Improving a minibinder against a minor tail protein

The target is a minor tail protein, or possibly a single domain of one. The site lies across its helices and mixes small hydrophobic and aromatic side chains with charged and polar ones. The binder is a helical miniprotein of 77 residues.

Target sequence: MAEPTNPVEIESRIRDVVSYIAKGSAVVRNARDEYLAAKRKYQLALATKRQECSGSRSDREDMALIANAELWEQMDTSEVTMKYAQDKKDDLEKELSGLQTSARLIMQEYNVSGR

Starting binder sequence: MAELIRRMLENQKATGGDPDNAEFILVWNVQVGFDTVAALRQFLRDIQALRRAETDPDSQDILDTLIEEARELIRQA

Predicted structure:
């Protein structure tokens, strides 16, 4: 990230980051909802397949896992998407904290020099 | 980022989920996902390749939106 020292650049970046954080809360919520739905679907499909299979418990579990590999992949993709979005939102919150510190220091400099 | 987008689009097609919701999530990720113009330019090349191969209309619309967003971000850089 470039380190702005211009008050206008810092103010502009703060506005952008605040806007992205606010939108990010909805993004993370929506991504979490999709993950939880995919998880429920996978768990139900797994349980359903185990009830349909014959053989040892170990064999039935293996058959159920194999039969539902696609649903597992769908759940995995949704989880990665959710975690990625959360991580980026967390990064933006840390950036905002740093930008606010920079803004405070610039205002202190103006108070000393601006008579 | 392009590989995650490919996987999300496959999920969207497989589940019949809301394409507007997928677009909302993916646009945000593009907006906040790149530290450099070089990374963004590489992403644009990758996603254009996905677009050329895509046949599903909803996925095509999402990819077109992401391409335009990436171009706008490059222009602003």

At the outset, the binder's first helix runs along the target from E73 to Y84. Its second helix meets the target from Y20 to E34 and from Y84 to L92. Each mutant is compared with the parent sequence, meaning the best design so far, and all mutations are in the binder. Every structure and effect described here is computed from a predicted interface, not measured.

The first mutant combines I25K, D35K and Q76R, and it is a better predicted binder. On the second helix, K25 keeps the isoleucine's contacts with target V27, N30 and A31, while adding a hydrogen bond to N30 and a salt bridge to E34. Lysine suits such a spot because its hydrocarbon stem can cover nonpolar surface while its tip reaches an acid. Binder N21 gives up its hydrogen bonds to N30 and E34, and binder A14 and T15 settle against target Q74. K35, in a loop, grazes target M1, and R76 makes no lasting contact. The credit cannot be divided, and all three mutations enter the parent sequence.

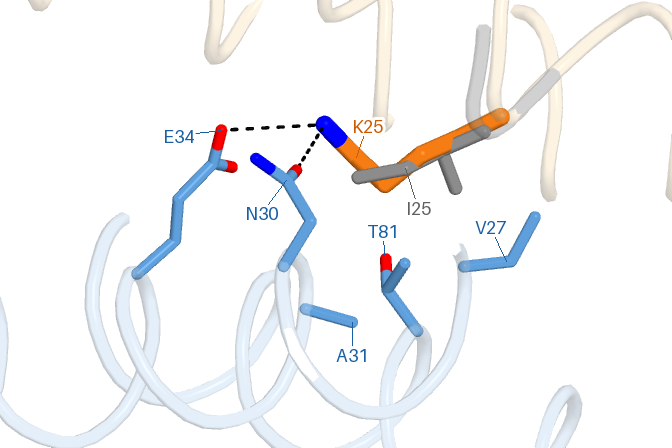
I25K beside target V27, N30, A31, E34 and T81, with the old side chain in gray, the new one in orange and target residues in blue. Throughout, dashed lines are the polar contacts of just the one model drawn; only those that persist from model to model count as bonds in the text.

With L26A and Q31R, predicted affinity falls sharply. Binder position 26 stays off the target, and R31 lies against target Y20 as the glutamine did. Elsewhere, binder A14 loses target Q74 and binder V32 loses target K88. The arginine may sit poorly near target K23, or the smaller alanine may weaken the binder's own fold.

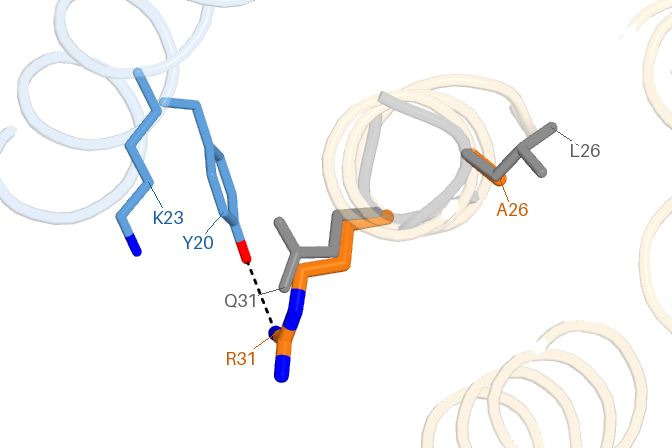
Q31R and L26A, with target Y20 and K23.

The combination of K25N, L40V and L73H diminishes predicted binding. Short and uncharged, N25 touches only target V27, giving up A31 and the bonds to N30 and E34. Binder A14, T15 and F24 also lose contacts. The missing lysine is a plausible cause, although positions 40 and 73, both away from the interface, could affect the fold.

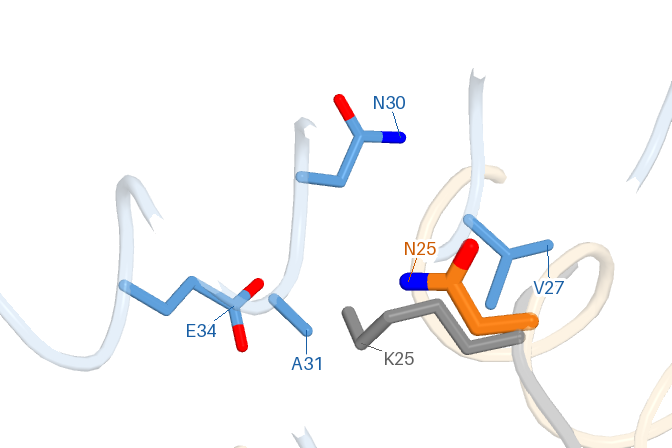
K25N, with target V27, N30, A31 and E34.

G17S together with D56N is favored by the calculation. Both are loop positions with no lasting hold on the target before or after, so the contacts do not explain the gain. Both mutations join the parent sequence.

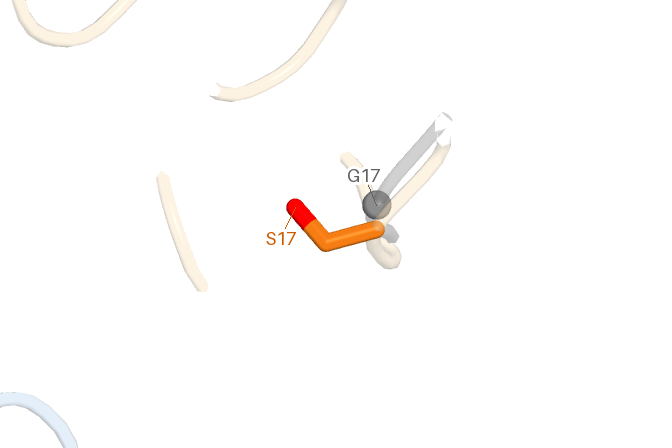
G17S, with no target residue near enough to be drawn.

W28L sends computed binding far down, and the mutant cannot be placed reliably on the target. In the parent sequence, this second-helix tryptophan spans target K23, G24 and V27 on one side and A85, K88 and K89 on the other, and it hydrogen bonds to the backbone of Y20. Leucine is probably too small to bridge that space, and its side chain cannot donate a hydrogen bond.

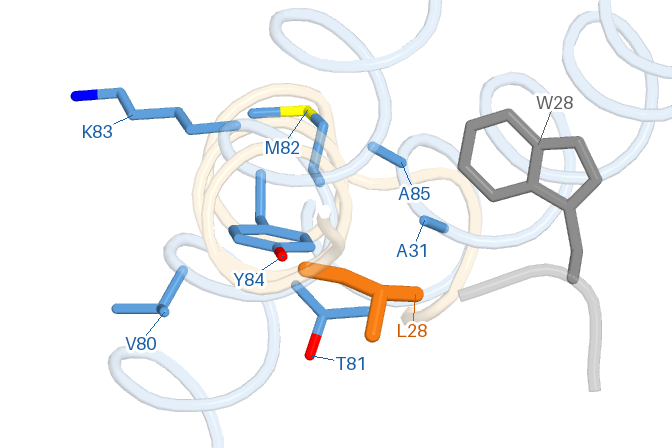
W28L laid onto the parent's pose, with target A31, V80, T81, M82, K83, Y84 and A85.

N21E makes a much poorer predicted binder. The asparagine only skims target N30 and E34. Glutamate gains a hydrogen bond to N30 but brings a negative charge close to E34, and binder T15, F24 and K25 each lose contact with part of the site. Repulsion between the acids seems to outweigh the new bond.

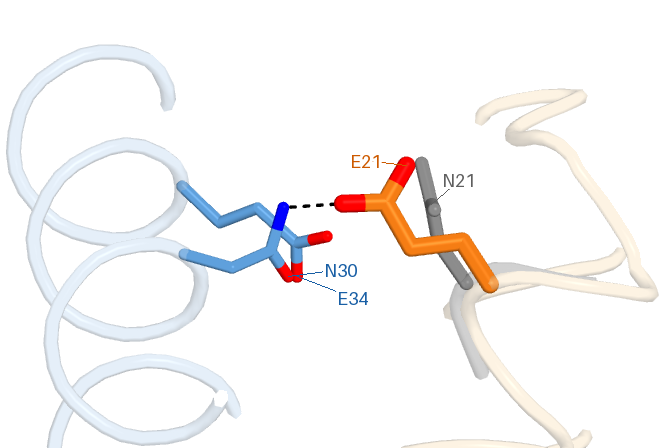
N21E, with target N30 and E34.

K35D, which restores the starting residue, is strongly disfavored by the calculation and leaves the binding arrangement uncertain. In the parent sequence, K35 forms a backbone-to-backbone hydrogen bond with target M1. Aspartate has the same backbone atoms, so that bond alone does not account for the result; charge or loop shape may matter. The reversal suggests that D35K contributed to the first mutant's gain.

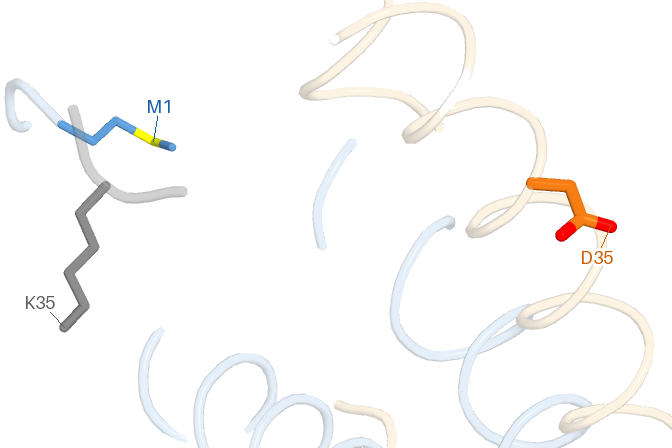
K35D laid onto the parent's pose, with target M1.

Predicted affinity drops steeply for R7S with V32E, and no dependable complex emerges. On the first helix, R7 forms salt bridges with target E73 and D76, and both rests on and hydrogen bonds to T77. Serine lacks the necessary reach and charge. Binder V32 nestles among target Y20, K88 and L92, a largely nonpolar contact that may not welcome glutamate. Either mutation could be responsible.

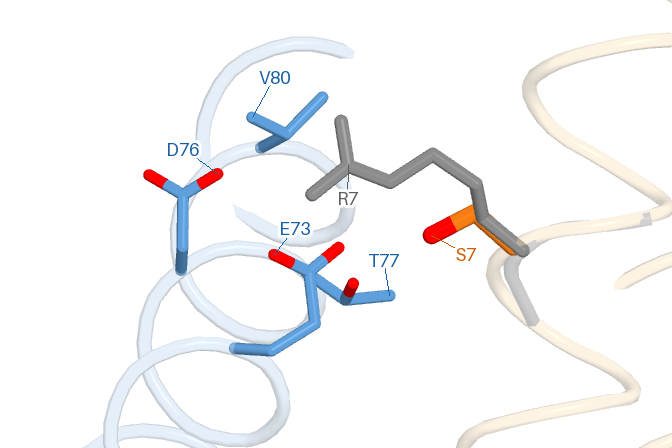
R7S laid onto the parent's pose, with target E73, D76, T77 and V80.

N29F is predicted to boost binding. On the second helix, the asparagine touches only target Y84, whereas phenylalanine covers T81, Y84 and A85. Burying this patch under a hydrophobic ring likely more than repays the loss of a hydrogen bond between binder N11 and target S78. F29 becomes part of the parent sequence.

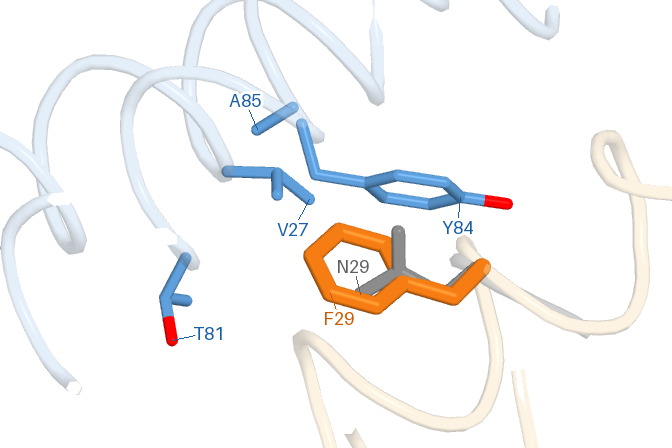
N29F, with target V27, T81, Y84 and A85.

Pairing N21S with V32R yields a far poorer predicted binder, with no trustworthy placement on the target. N21 has only glancing contact with target N30 and E34. The likelier problem is R32, which puts a long, positive side chain where valine meets target Y20, L92 and the positive K88, though this mutant does not isolate it.

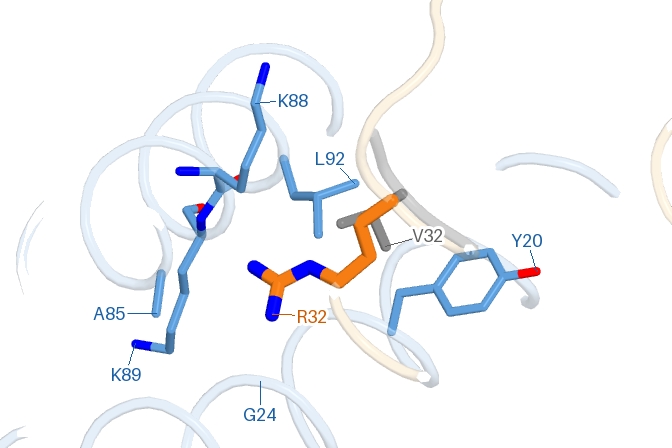
V32R laid onto the parent's pose, with target Y20, G24, A85, K88, K89 and L92.

For K25R, V32F and G33R together, computed binding goes down a long way. R25 keeps the bonds to target N30 and E34 and the contact with V27, but no longer lies against N30 or A31. F32 trades target K88 for R13, D16 and V17 while keeping Y20 and L92. R33, like the glycine, only brushes target Y84 and K88. Binder W28 and F29 gain interactions, but N11 loses its hydrogen bond to target Q74 and F24 loses target A26. The bulkier side chains may shift the binder, and added contacts are no guarantee of a better fit.

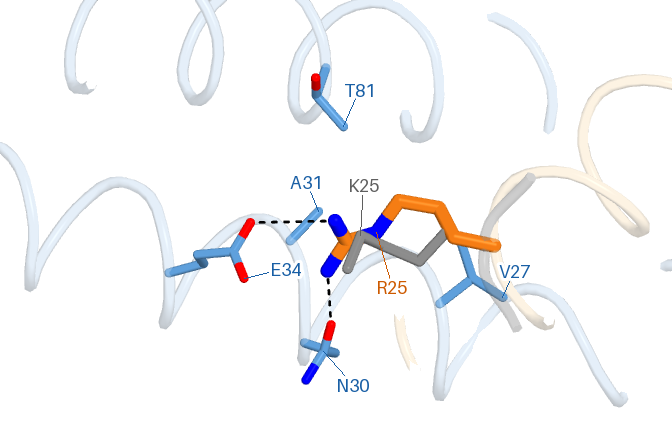
K25R, with target V27, N30, A31, E34 and T81.

V27Q leaves predicted affinity essentially unchanged. The binder's V27 just grazes target K23, and glutamine makes no lasting contact, so little seems to be at stake here. The parent sequence stays as it is.

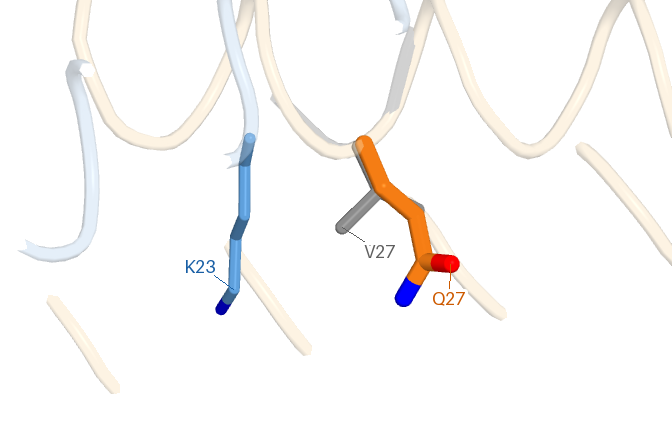
V27Q, with target K23.

The mutant carrying N21S, F29Y and Q31E is disfavored by the calculation. S21 hydrogen bonds to target N30. Y29 keeps the phenylalanine's contacts and adds a hydrogen bond to the backbone of target T81. E31 stays on target Y20 and turns the hydrogen bond to K23 into a salt bridge. These contacts look helpful and do not explain the loss, although polar groups must pay for shedding water at an interface.

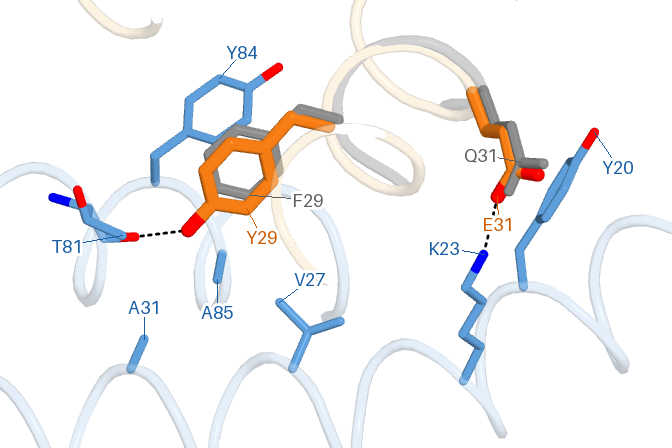
F29Y and Q31E, with target Y20, K23, V27, A31, T81, Y84 and A85.

Q31Y with V32F lowers predicted affinity. Y31 remains against target Y20 but loses the hydrogen bond to K23. F32 again leaves target K88 and reaches R13, D16 and V17, while binder W28 gains contact with Y20. The extra rings may crowd this end of the site, or the lost interactions may be worth more than the new ones.

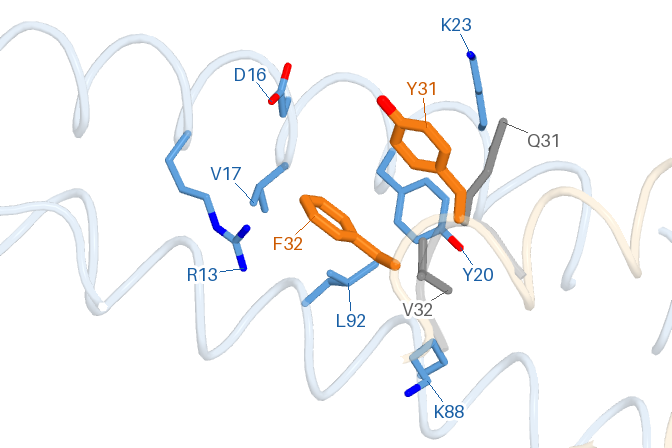
V32F and Q31Y, with target R13, D16, V17, Y20, K23, K88 and L92.

Computed binding holds about level with N11V and F29L. On the first helix, V11 still touches target Q74 and T77 but loses the hydrogen bond to the Q74 backbone. L29 covers target Y84 and A85 without reaching T81. Both positions may tolerate aliphatic side chains, or the effects may cancel. Neither mutation is kept.

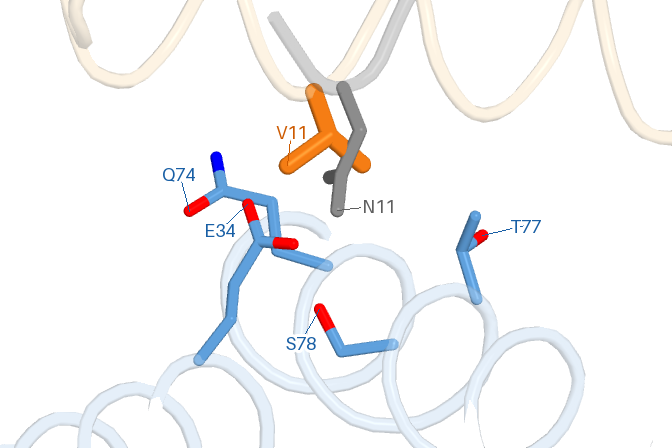
N11V, with target E34, Q74, T77 and S78.

M1F with K25Q gives a poorer predicted binder. Binder F1 rests on target Y84 as the methionine did. Q25 only skims target V27, A31, E34 and T81, having lost the lysine's hydrogen bond and salt bridge. Binder L4 picks up target V80, while F24 loses target A26. As with K25N, losing the lysine is the likelier cause, but it is not tested alone.

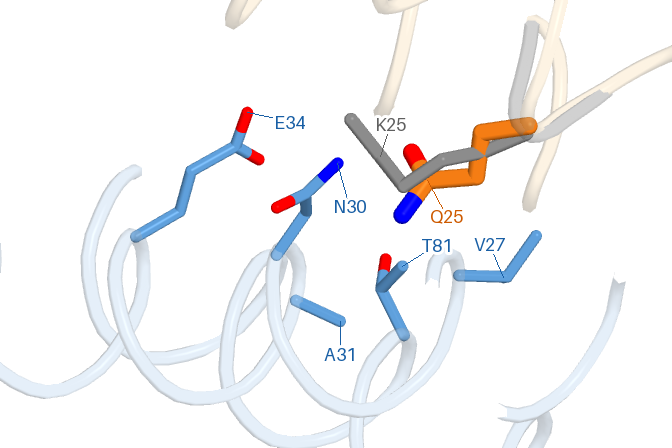
K25Q, with target V27, N30, A31, E34 and T81.

The best design overall carries G17S, I25K, N29F, D35K, D56N and Q76R. It is a far better predicted binder than the starting design, and its interface is modelled with confidence.

Final binder sequence: MAELIRRMLENQKATGSDPDNAEFKLVWFVQVGFKTVAALRQFLRDIQALRRAETNPDSQDILDTLIEEARELIRRA

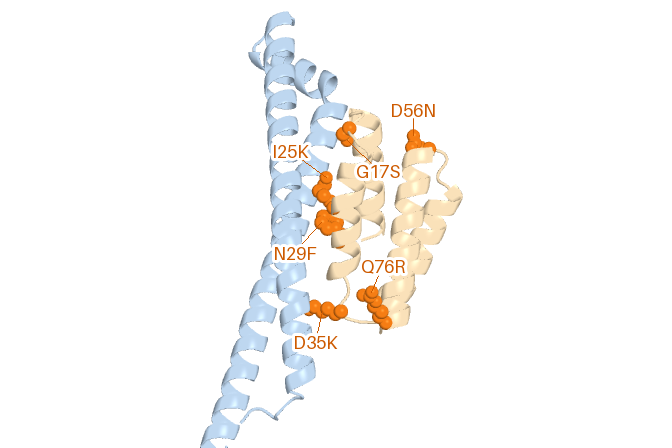
The final complex, with the target in pale blue, the binder in pale orange and the side chains that differ from the start as orange spheres.

The predictions favor a second helix with a hydrophobic center: W28 bridging the target's helices, F29 covering target T81, Y84 and A85, and a compact V32 against target Y20, K88 and L92. Around that center, they favor K25 reaching target N30 and E34, Q31 beside target Y20 and K23, and R7 on the first helix facing target E73 and D76. Support for positions 7, 25, 31 and 32 comes from combined mutations and is less direct. In the binder's loop, lysine is preferred to aspartate at position 35.

The predictions argue most clearly against shrinking W28 to leucine, placing glutamate at position 21 near target E34, or returning aspartate to position 35. Every mutant with a charged or aromatic residue at position 32, or a replacement for K25 or Q31, is also disfavored, even when it gains contacts.